# Shaping a nanobody to a bacterial zinc ribbon protein

How can one set of loops cover oily side chains and also satisfy nearby charges? That is the problem posed by this site on a bacterial zinc ribbon domain-containing protein, where helices bearing methionine, phenylalanine and isoleucine lie beside loops and exposed lysines. The binder is a 123-residue nanobody (VHH). Every structure here is a model, and every gain, loss or neutral effect is calculated rather than measured.

Target sequence: MGRKCQSCGMPLAKDENGGGSNKDGSTSTLYCSLCYQNGVFLHPDFSAKDMQDYCVEQLTKRGMPRFMAWIFTRGIPSLDRWKIAES

Starting nanobody: QVQLQESGGGLVQAGGSLRVSCAASGRIDSNYLVAWFRQAPGKEREFLAAMLGDYPPVYGDSVRGRFTISRDYAKNSVDLQLDGLRPEDTAVYYCAAVTSAWDMSDPSDYDYWGQGTQVTVSS

Co-folded model of the target and the binder:
Amino acid sequence: MGRKCQSCGMPLAKDENGGGSNKDGSTSTLYCSLCYQNGVFLHPDFSAKDMQDYCVEQLTKRGMPRFMAWIFTRGIPSLDRWKIAES
Amino acid sequence: QVQLQESGGGLVQAGGSLRVSCAASGRIDSNYLVAWFRQAPGKEREFLAAMLGDYPPVYGDSVRGRFTISRDYAKNSVDLQLDGLRPEDTAVYYCAAVTSAWDMSDPSDYDYWGQGTQVTVSS
């Protein structure tokens, strides 16, 4: 339906800012504002597992049942931030 | 590629029941979140219920206790039993599917949609 954040999986259309911010102030087309500001990731030390755990907590705080939040975050390691380009 | 088709709508008197079904033409496996929405004239689509594989279903607040979502593996369908129907339940009922959702109650999170089935509840 729309592009999603390549860090956490949130649809960019749901981001009030339309995306995170690049260093030059332009809007990122790859990452949401909750993950990416001023050209850097807000959680630069996260592994993909850390992001999964973080997103489970954020989704459950918003009312999603925990089991569903867990299932929907299994795809995070396949997002561009977390994978090495295939050769 | 998944194609969804709803059936089972119709005219029913208040207090009555209907069962609507969402049949899939492609393989809908346990990886798909399948949801039912409805849309009354002039209103936005409203989340009713969702089911992921064999996990416990989730219901919208307005229909909890009256509607029941279930999966029928023999028919490859996800059904919604509508009980205690009221005239305000009159709407087109849609099924939708996606492999991952950020907000299961947001219609824009779903990739596949059926054409809808009309449910009309007379007073």
């Amino acid at each position: 339906m729309g592009r999603k954040c390549q860090s956490c999986g949130m649809p960019l259309a749901k981001d009030e800012n339309g995306g995170g911010s690049n260093k030059d102030g332009s809007t990122s087309t790859l990452y949401c504002s909750l993950c990416y500001q001023n050209g850097v990731f807000l959680h630069p030390d996260f592994s993909a597992k850390d992001m999964q755990d973080y997103c489970v907590e954020q989704l459950t705080k918003r009312g999603m049942p925990r089991f569903m939040a867990w299932i929907f975050t299994r795809g995070i390691p396949s997002l561009d931030r977390w994978k090495i380009a295939e050769s | 590629q998944v194609q969804l088709q709803e059936s089972g709508g119709g005219l029913v008197q208040a207090g009555g029941s209907l069962r609507v079904s969402c049949a899939a033409s492609g393989r809908i496996d346990s990886n798909y979140l399948v949801a039912w929405f409805r849309q009354a004239p002039g209103k936005e689509r409203e989340f009713l219920a969702a089911m992921l594989g064999d996990y416990p279903p989730v219901y919208g607040d307005s229909v909890r206790g009256r509607f029941t979502i279930s999966r029928d593996y023999a028919k490859n369908s996800v059904d919604l039993q509508l009980d205690g129907l009221r005239p305000e339940d009159t709407a087109v009922y849609y099924c939708a599917a996606v492999t991952s959702a950020w907000d299961m109650s947001d219609p824009s999170d779903y990739d596949y949609w059926g054409q809808g089935t009309q449910v009309t509840v007379s007073s």

Numbering runs sequentially along each chain and follows no antibody scheme. All changes are in the binder, and each mutant is built from, and compared with, the running best.

## CDR3 around the target's Lys14

Q: Binder Asp106, in CDR3, forms a salt bridge with target Lys14, while Tyr110 in the same loop has no steady contact. What do p.Asp106Gly and p.Tyr110Ser do together?

A: Computed binding goes down sharply, and the mutant cannot be placed reliably on the target. Glycine removes the charge and may loosen the loop, though the loss of the tyrosine could also contribute. The starting design remains the running best.

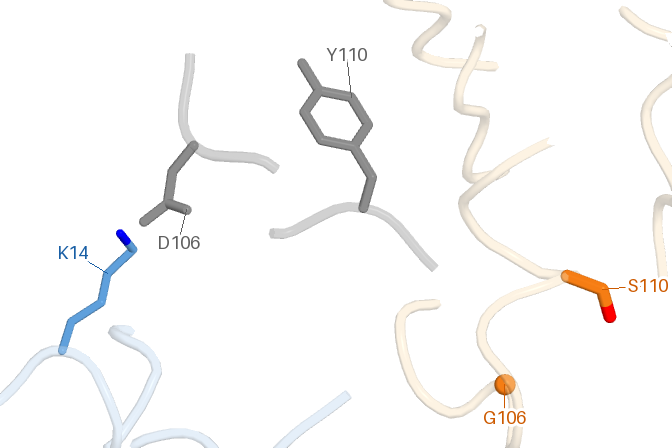
The changes p.Asp106Gly and p.Tyr110Ser near target Lys14, overlaid on the earlier design's pose, with old side chains gray, new ones orange and target residues blue. Throughout, dashed lines are the polar contacts of just the one model drawn; the text follows the consensus of the predictions, so the two can differ.

Q: What if the same salt bridge to target Lys14 is altered by p.Asp106Asn alone?

A: This is expected to reduce affinity, and the binding position is again uncertain. Asparagine keeps roughly the shape of aspartate and can still form hydrogen bonds, so the missing negative charge is the likely cause.

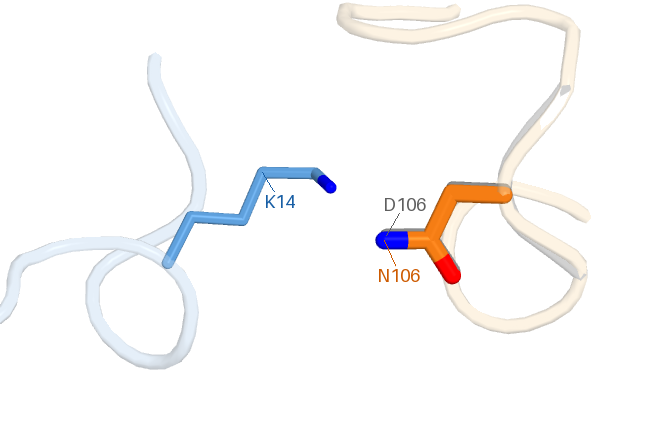
The change p.Asp106Asn beside target Lys14, overlaid on the earlier design's pose.

Q: How does p.Asp106Trp fare, putting a large aromatic ring in place of the acid that pairs with target Lys14?

A: It is predicted to be harmful, and no dependable complex emerges. Tryptophan can interact with a lysine through its ring, but that apparently does not replace the charge pair here. Asp106 stays.

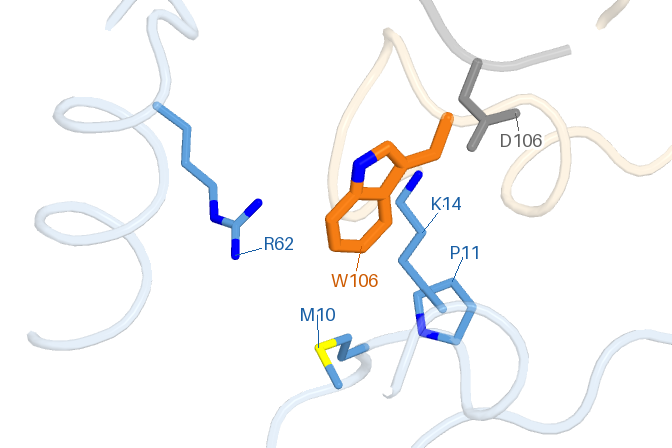
The change p.Asp106Trp with target Met10, Pro11, Lys14 and Arg62.

## CDR3 and CDR2 along the hydrophobic helix

Q: Binder Met104, in CDR3, rests against target Pro65 and Met68, where a loop runs into a helix. What follows from p.Met104His?

A: The modelled interface improves greatly. His104 keeps Met68 and exchanges Pro65 for target Met64, while binder Leu52 gains contact with target Phe67. A compact, flat ring may fit against these methionines better than a flexible chain does, letting CDR2 settle closer too. The mutant becomes the running best.

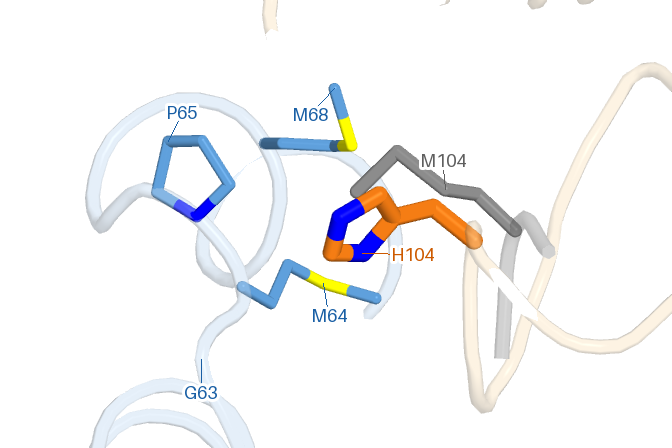
The change p.Met104His with target Gly63, Met64, Pro65 and Met68.

Q: In CDR2, binder Tyr55 lies against target Phe67 and Ile71, and Val58 touches target Pro65. In CDR3, Asp109 makes another salt bridge to target Lys14. What comes of combining p.Tyr55Phe, p.Val58Arg and p.Asp109Glu?

A: The set is expected to reduce affinity severely, and the model finds no trustworthy placement. Arginine brings bulk and charge to a nonpolar contact, making it a plausible suspect. Still, the lost hydroxyl or the longer acid could matter, and this mutant cannot separate them.

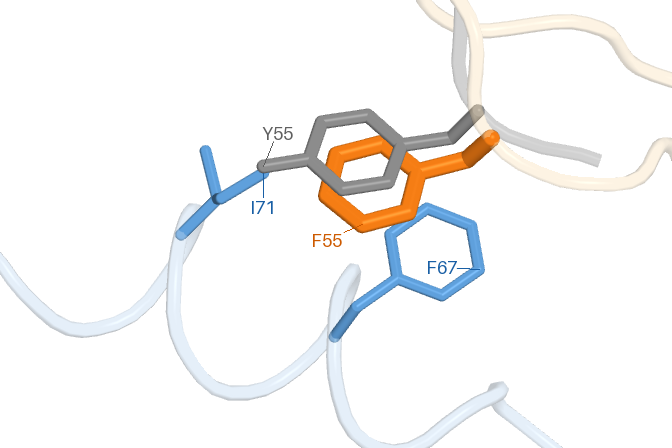
The change p.Tyr55Phe with target Phe67 and Ile71, overlaid on the earlier design's pose.

Q: Binder Leu52, also in CDR2, nestles among target Phe67, Met68, Ile71 and Phe72, and Tyr55 shares Phe67 and Ile71. What is the effect of p.Leu52Gly with p.Tyr55Arg?

A: The modelled interface deteriorates badly, leaving the nanobody's position unresolved. Glycine would leave a hollow over the hydrophobic patch, and arginine would put a charge at its edge. Either could be costly, and neither is kept.

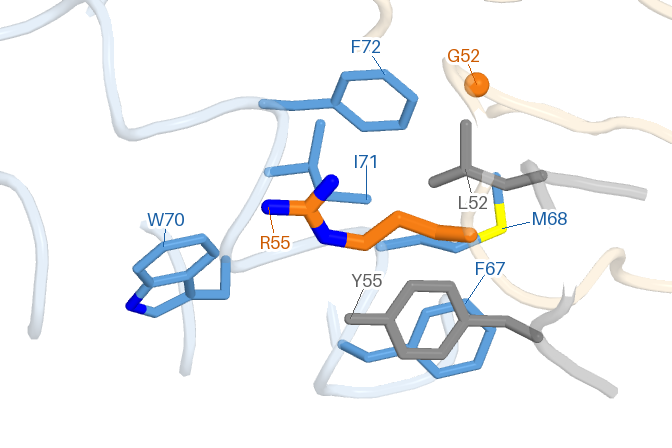
The changes p.Leu52Gly and p.Tyr55Arg with target Phe67, Met68, Trp70, Ile71 and Phe72.

## Around the target's Phe72 and neighboring loops

Q: In the running best, binder Ser100 touches target Phe72, and Asp111 forms a hydrogen bond to the backbone of target Met1. Both are in CDR3. What happens with p.Ser100Phe and p.Asp111Thr?

A: Computed binding goes down. Phe100 still meets Phe72 but finds no new partner, and Thr111 has no steady contact. The larger ring may add too little to offset the lost hydrogen bond, but the two effects are mixed.

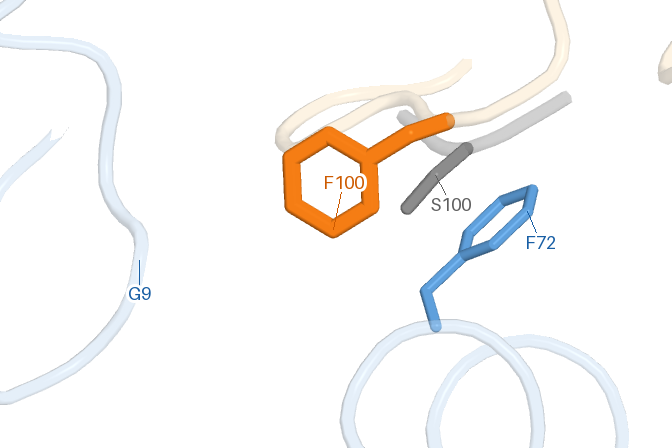
The change p.Ser100Phe with target Gly9 and Phe72.

Q: What does p.Ser100Phe do by itself, replacing the serine beside target Phe72 while Asp111 stays?

A: It is predicted to be very harmful, more so than the pair, and the complex is no longer modelled reliably. The threonine therefore cannot simply be blamed for the previous result. In these surroundings, the loop may have trouble accommodating the ring.

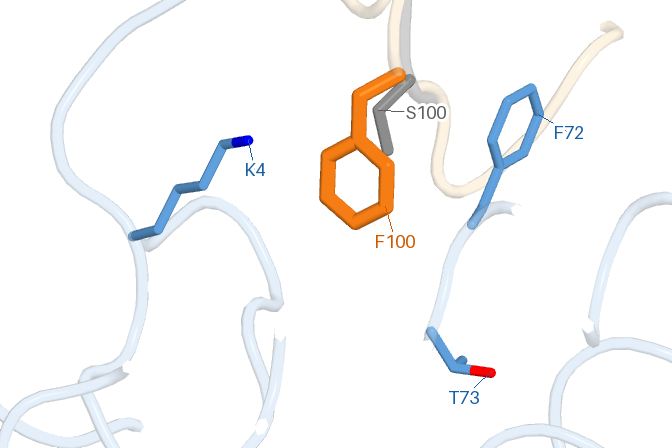
The change p.Ser100Phe with target Lys4, Phe72 and Thr73, overlaid on the earlier design's pose.

Q: Binder Leu52, which covers target Phe67, Met68 and Ile71, also shares Phe72 with Ser100. How do p.Leu52Gln and p.Ser100Arg affect that region?

A: Computed binding goes down steeply, with no convincing docked arrangement. Glutamine puts a polar amide on an oily surface, and arginine adds a positive charge near target Lys4. Both are plausible penalties, though their shares are unknown.

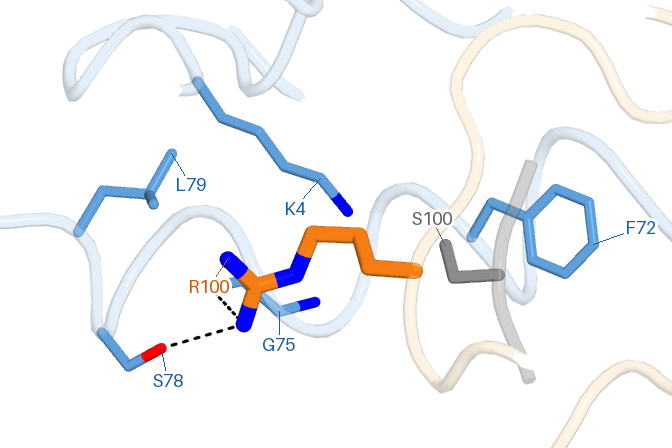
The change p.Ser100Arg with target Lys4, Phe72, Gly75, Ser78 and Leu79.

Q: Binder Leu33, in CDR1, contacts target Met68 and Phe72. In CDR3, Trp102 lies among target Cys8, Gly9, Met10, Pro11, Lys14, Cys55 and Leu59, and Asp106 pairs with Lys14. What results from p.Leu33Ile, p.Trp102Thr and p.Asp106Asn?

A: The combination is expected to reduce affinity greatly, and its binding position cannot be pinned down. The asparagine was already unfavorable alone. Threonine probably adds to the loss because it cannot fill the space occupied by tryptophan, while the isoleucine's effect is unknown.

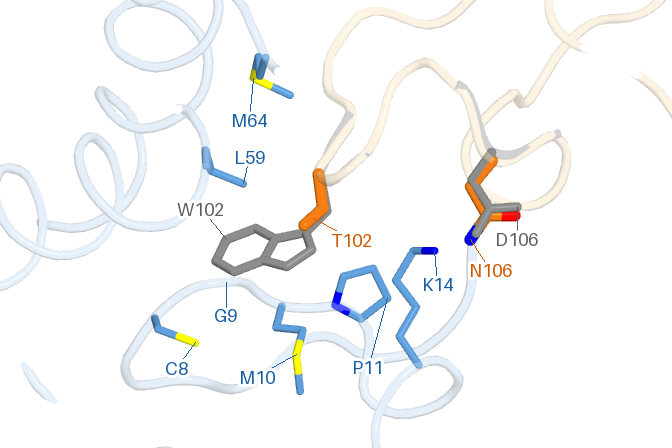
The changes p.Trp102Thr and p.Asp106Asn with target Cys8, Gly9, Met10, Pro11, Lys14, Leu59 and Met64, overlaid on the earlier design's pose.

Q: Binder Val98, early in CDR3, has no steady target contact, whereas Ser100 touches target Phe72. What happens when p.Val98Thr accompanies p.Ser100Phe?

A: The pair is expected to enhance affinity. Phe100 now reaches target Lys4 and Pro11 as well as Phe72, while Thr98 makes no lasting contact. Because the phenylalanine alone fared so poorly, the threonine appears to make the difference in this setting, perhaps by adjusting the loop so that the ring fits. Both changes join His104 in the running best.

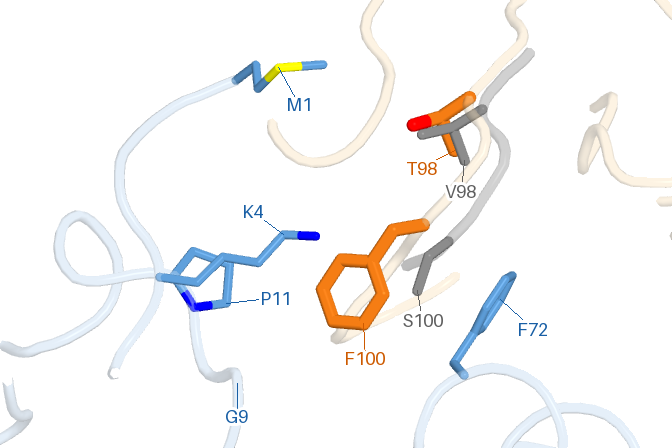
The changes p.Ser100Phe and p.Val98Thr with target Met1, Lys4, Gly9, Pro11 and Phe72.

## The margins of the interface

Q: Binder Asp54 sits in CDR2 without a steady target contact. What does reversing its charge with p.Asp54Lys do?

A: It is predicted to be harmless, with binding about the same. Lys54 also stays clear of the target, so its charge probably faces solvent. The running best is unchanged.

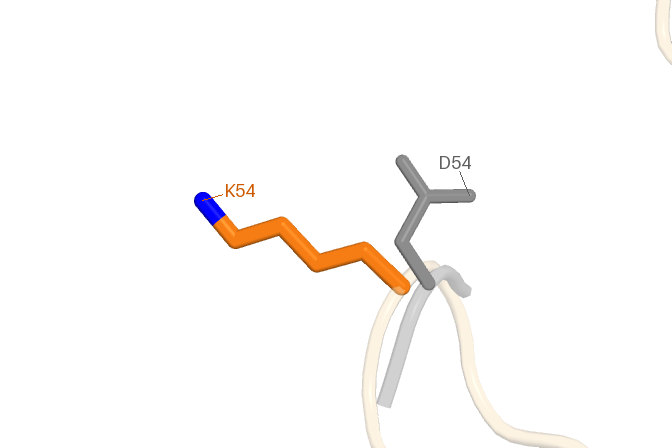
The change p.Asp54Lys, with no target residue close enough to draw.

Q: Binder Ser105 lies between His104 and Asp106 in CDR3 and likewise lacks a steady contact. What about p.Ser105Lys?

A: Computed binding goes down a long way. Lys105 has no steady target contact either, so direct interactions do not explain the loss. The change is not adopted.

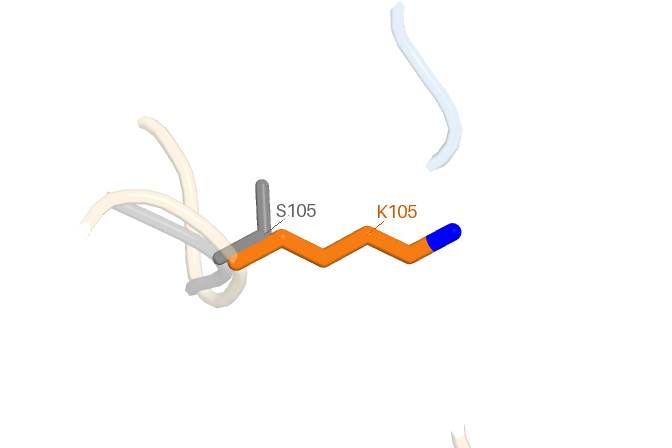
The change p.Ser105Lys, with no target residue close enough to draw.

Q: Binder Asp111 now only grazes target Met1, and Asp54 and Ser105 have no steady partners. How do p.Asp54Lys, p.Ser105Lys and p.Asp111Thr behave together?

A: The modelled interface improves, and all three changes enter the running best. None of the new side chains holds a steady target contact, so the contacts leave the gain unexplained. It is tempting to credit the threonine, but neither it nor the lysine pair was tested alone. Evidently the separate results for the lysines do not forecast the combination.

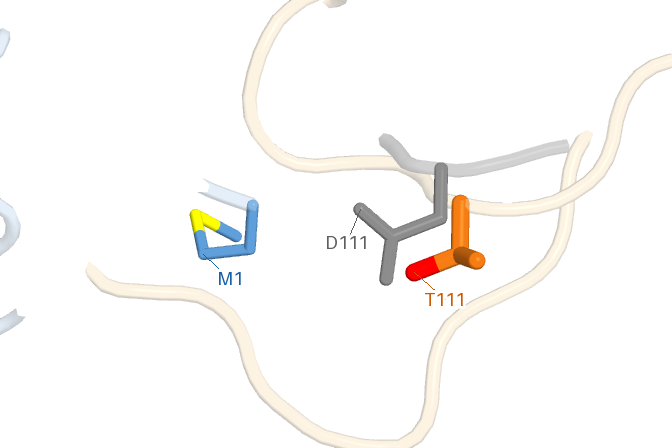
The change p.Asp111Thr near target Met1.

## Contacts with the target's Phe67 and Met68

Q: Binder Tyr55 still lies across target Phe67 and Ile71. What is the effect of p.Tyr55Thr?

A: It is predicted to be strongly harmful. Thr55 retains Phe67 but loses Ile71. Binder Pro56 picks up Phe67 while Leu52 lets go of it, suggesting that CDR2 shifts. The short side chain probably cannot span the surface that tyrosine covers, and Tyr55 stays.

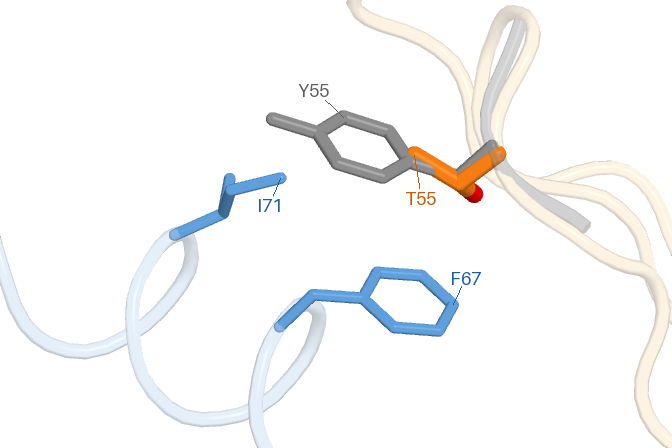
The change p.Tyr55Thr with target Phe67 and Ile71.

Q: Alongside Tyr55 on target Phe67 and Ile71, binder Ala101 touches target Phe72, and His104 rests on target Met64 and Met68. What do p.Tyr55Met, p.Ala101Val and p.His104Phe produce?

A: The modelled interface deteriorates markedly. Met55 loses Ile71, Val101 keeps Phe72, and Phe104 adds target Pro65 to the two methionines. Meanwhile, binder Phe100 loses target Lys4 and Pro11, and Trp102 loses target Cys8. The bulkier CDR3 residues may push that loop out of position, although no single change can be blamed.

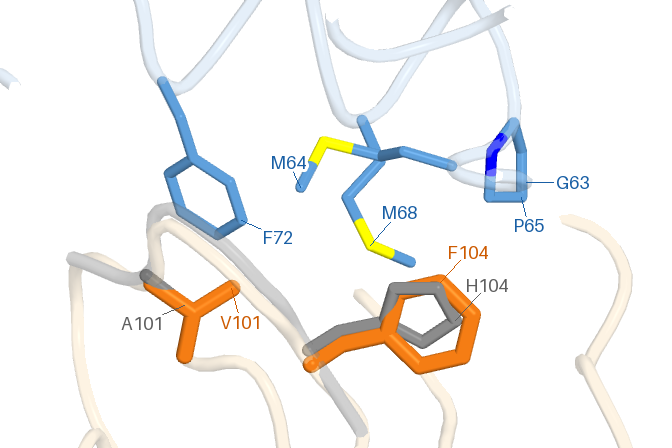
The changes p.His104Phe and p.Ala101Val with target Gly63, Met64, Pro65, Met68 and Phe72.

## The whole interface

The best design overall carries p.Asp54Lys, p.Val98Thr, p.Ser100Phe, p.Met104His, p.Ser105Lys and p.Asp111Thr. Its complex is modelled with confidence, and its predicted binding is far better than that of the starting nanobody.

Final nanobody: QVQLQESGGGLVQAGGSLRVSCAASGRIDSNYLVAWFRQAPGKEREFLAAMLGKYPPVYGDSVRGRFTISRDYAKNSVDLQLDGLRPEDTAVYYCAATTFAWDHKDPSDYTYWGQGTQVTVSS

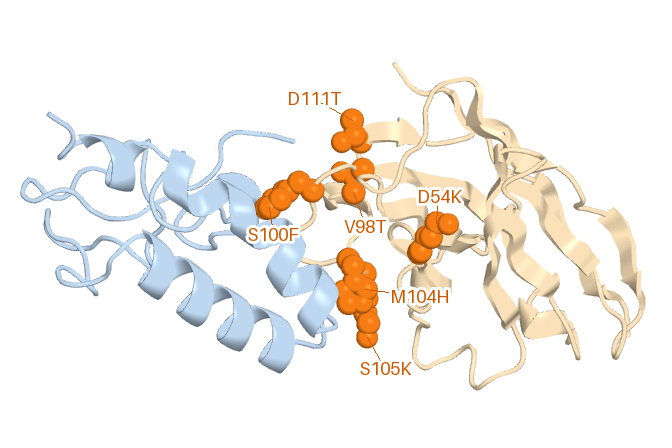
The whole final complex, with the target pale blue, the binder pale orange and side chains that differ from the start shown as orange spheres.

The predictions favor close hydrophobic coverage of the target's Phe67, Met68, Ile71 and Phe72. Binder Leu33, Leu52, Tyr55 and Val58 supply it, with the tyrosine long enough to reach Ile71. In CDR3, they favor histidine at 104 against the target's methionines, and phenylalanine at 100 when threonine occupies 98. Trp102 fills the space between the target's Cys8 to Pro11 loop and Leu59, while Asp106 and Asp109 pair with target Lys14. The evidence for Leu33, Leu52, Val58, Trp102 and Asp109 rests on their contacts and on mutants with several changes.

The models argue against neutralizing Asp106, shortening Tyr55, putting polar or charged groups on the hydrophobic patch, and adding bulk to CDR3 without regard to fit. Lys54, Lys105 and Thr111 are favored only as a set, so changes at the margins are best judged in combination.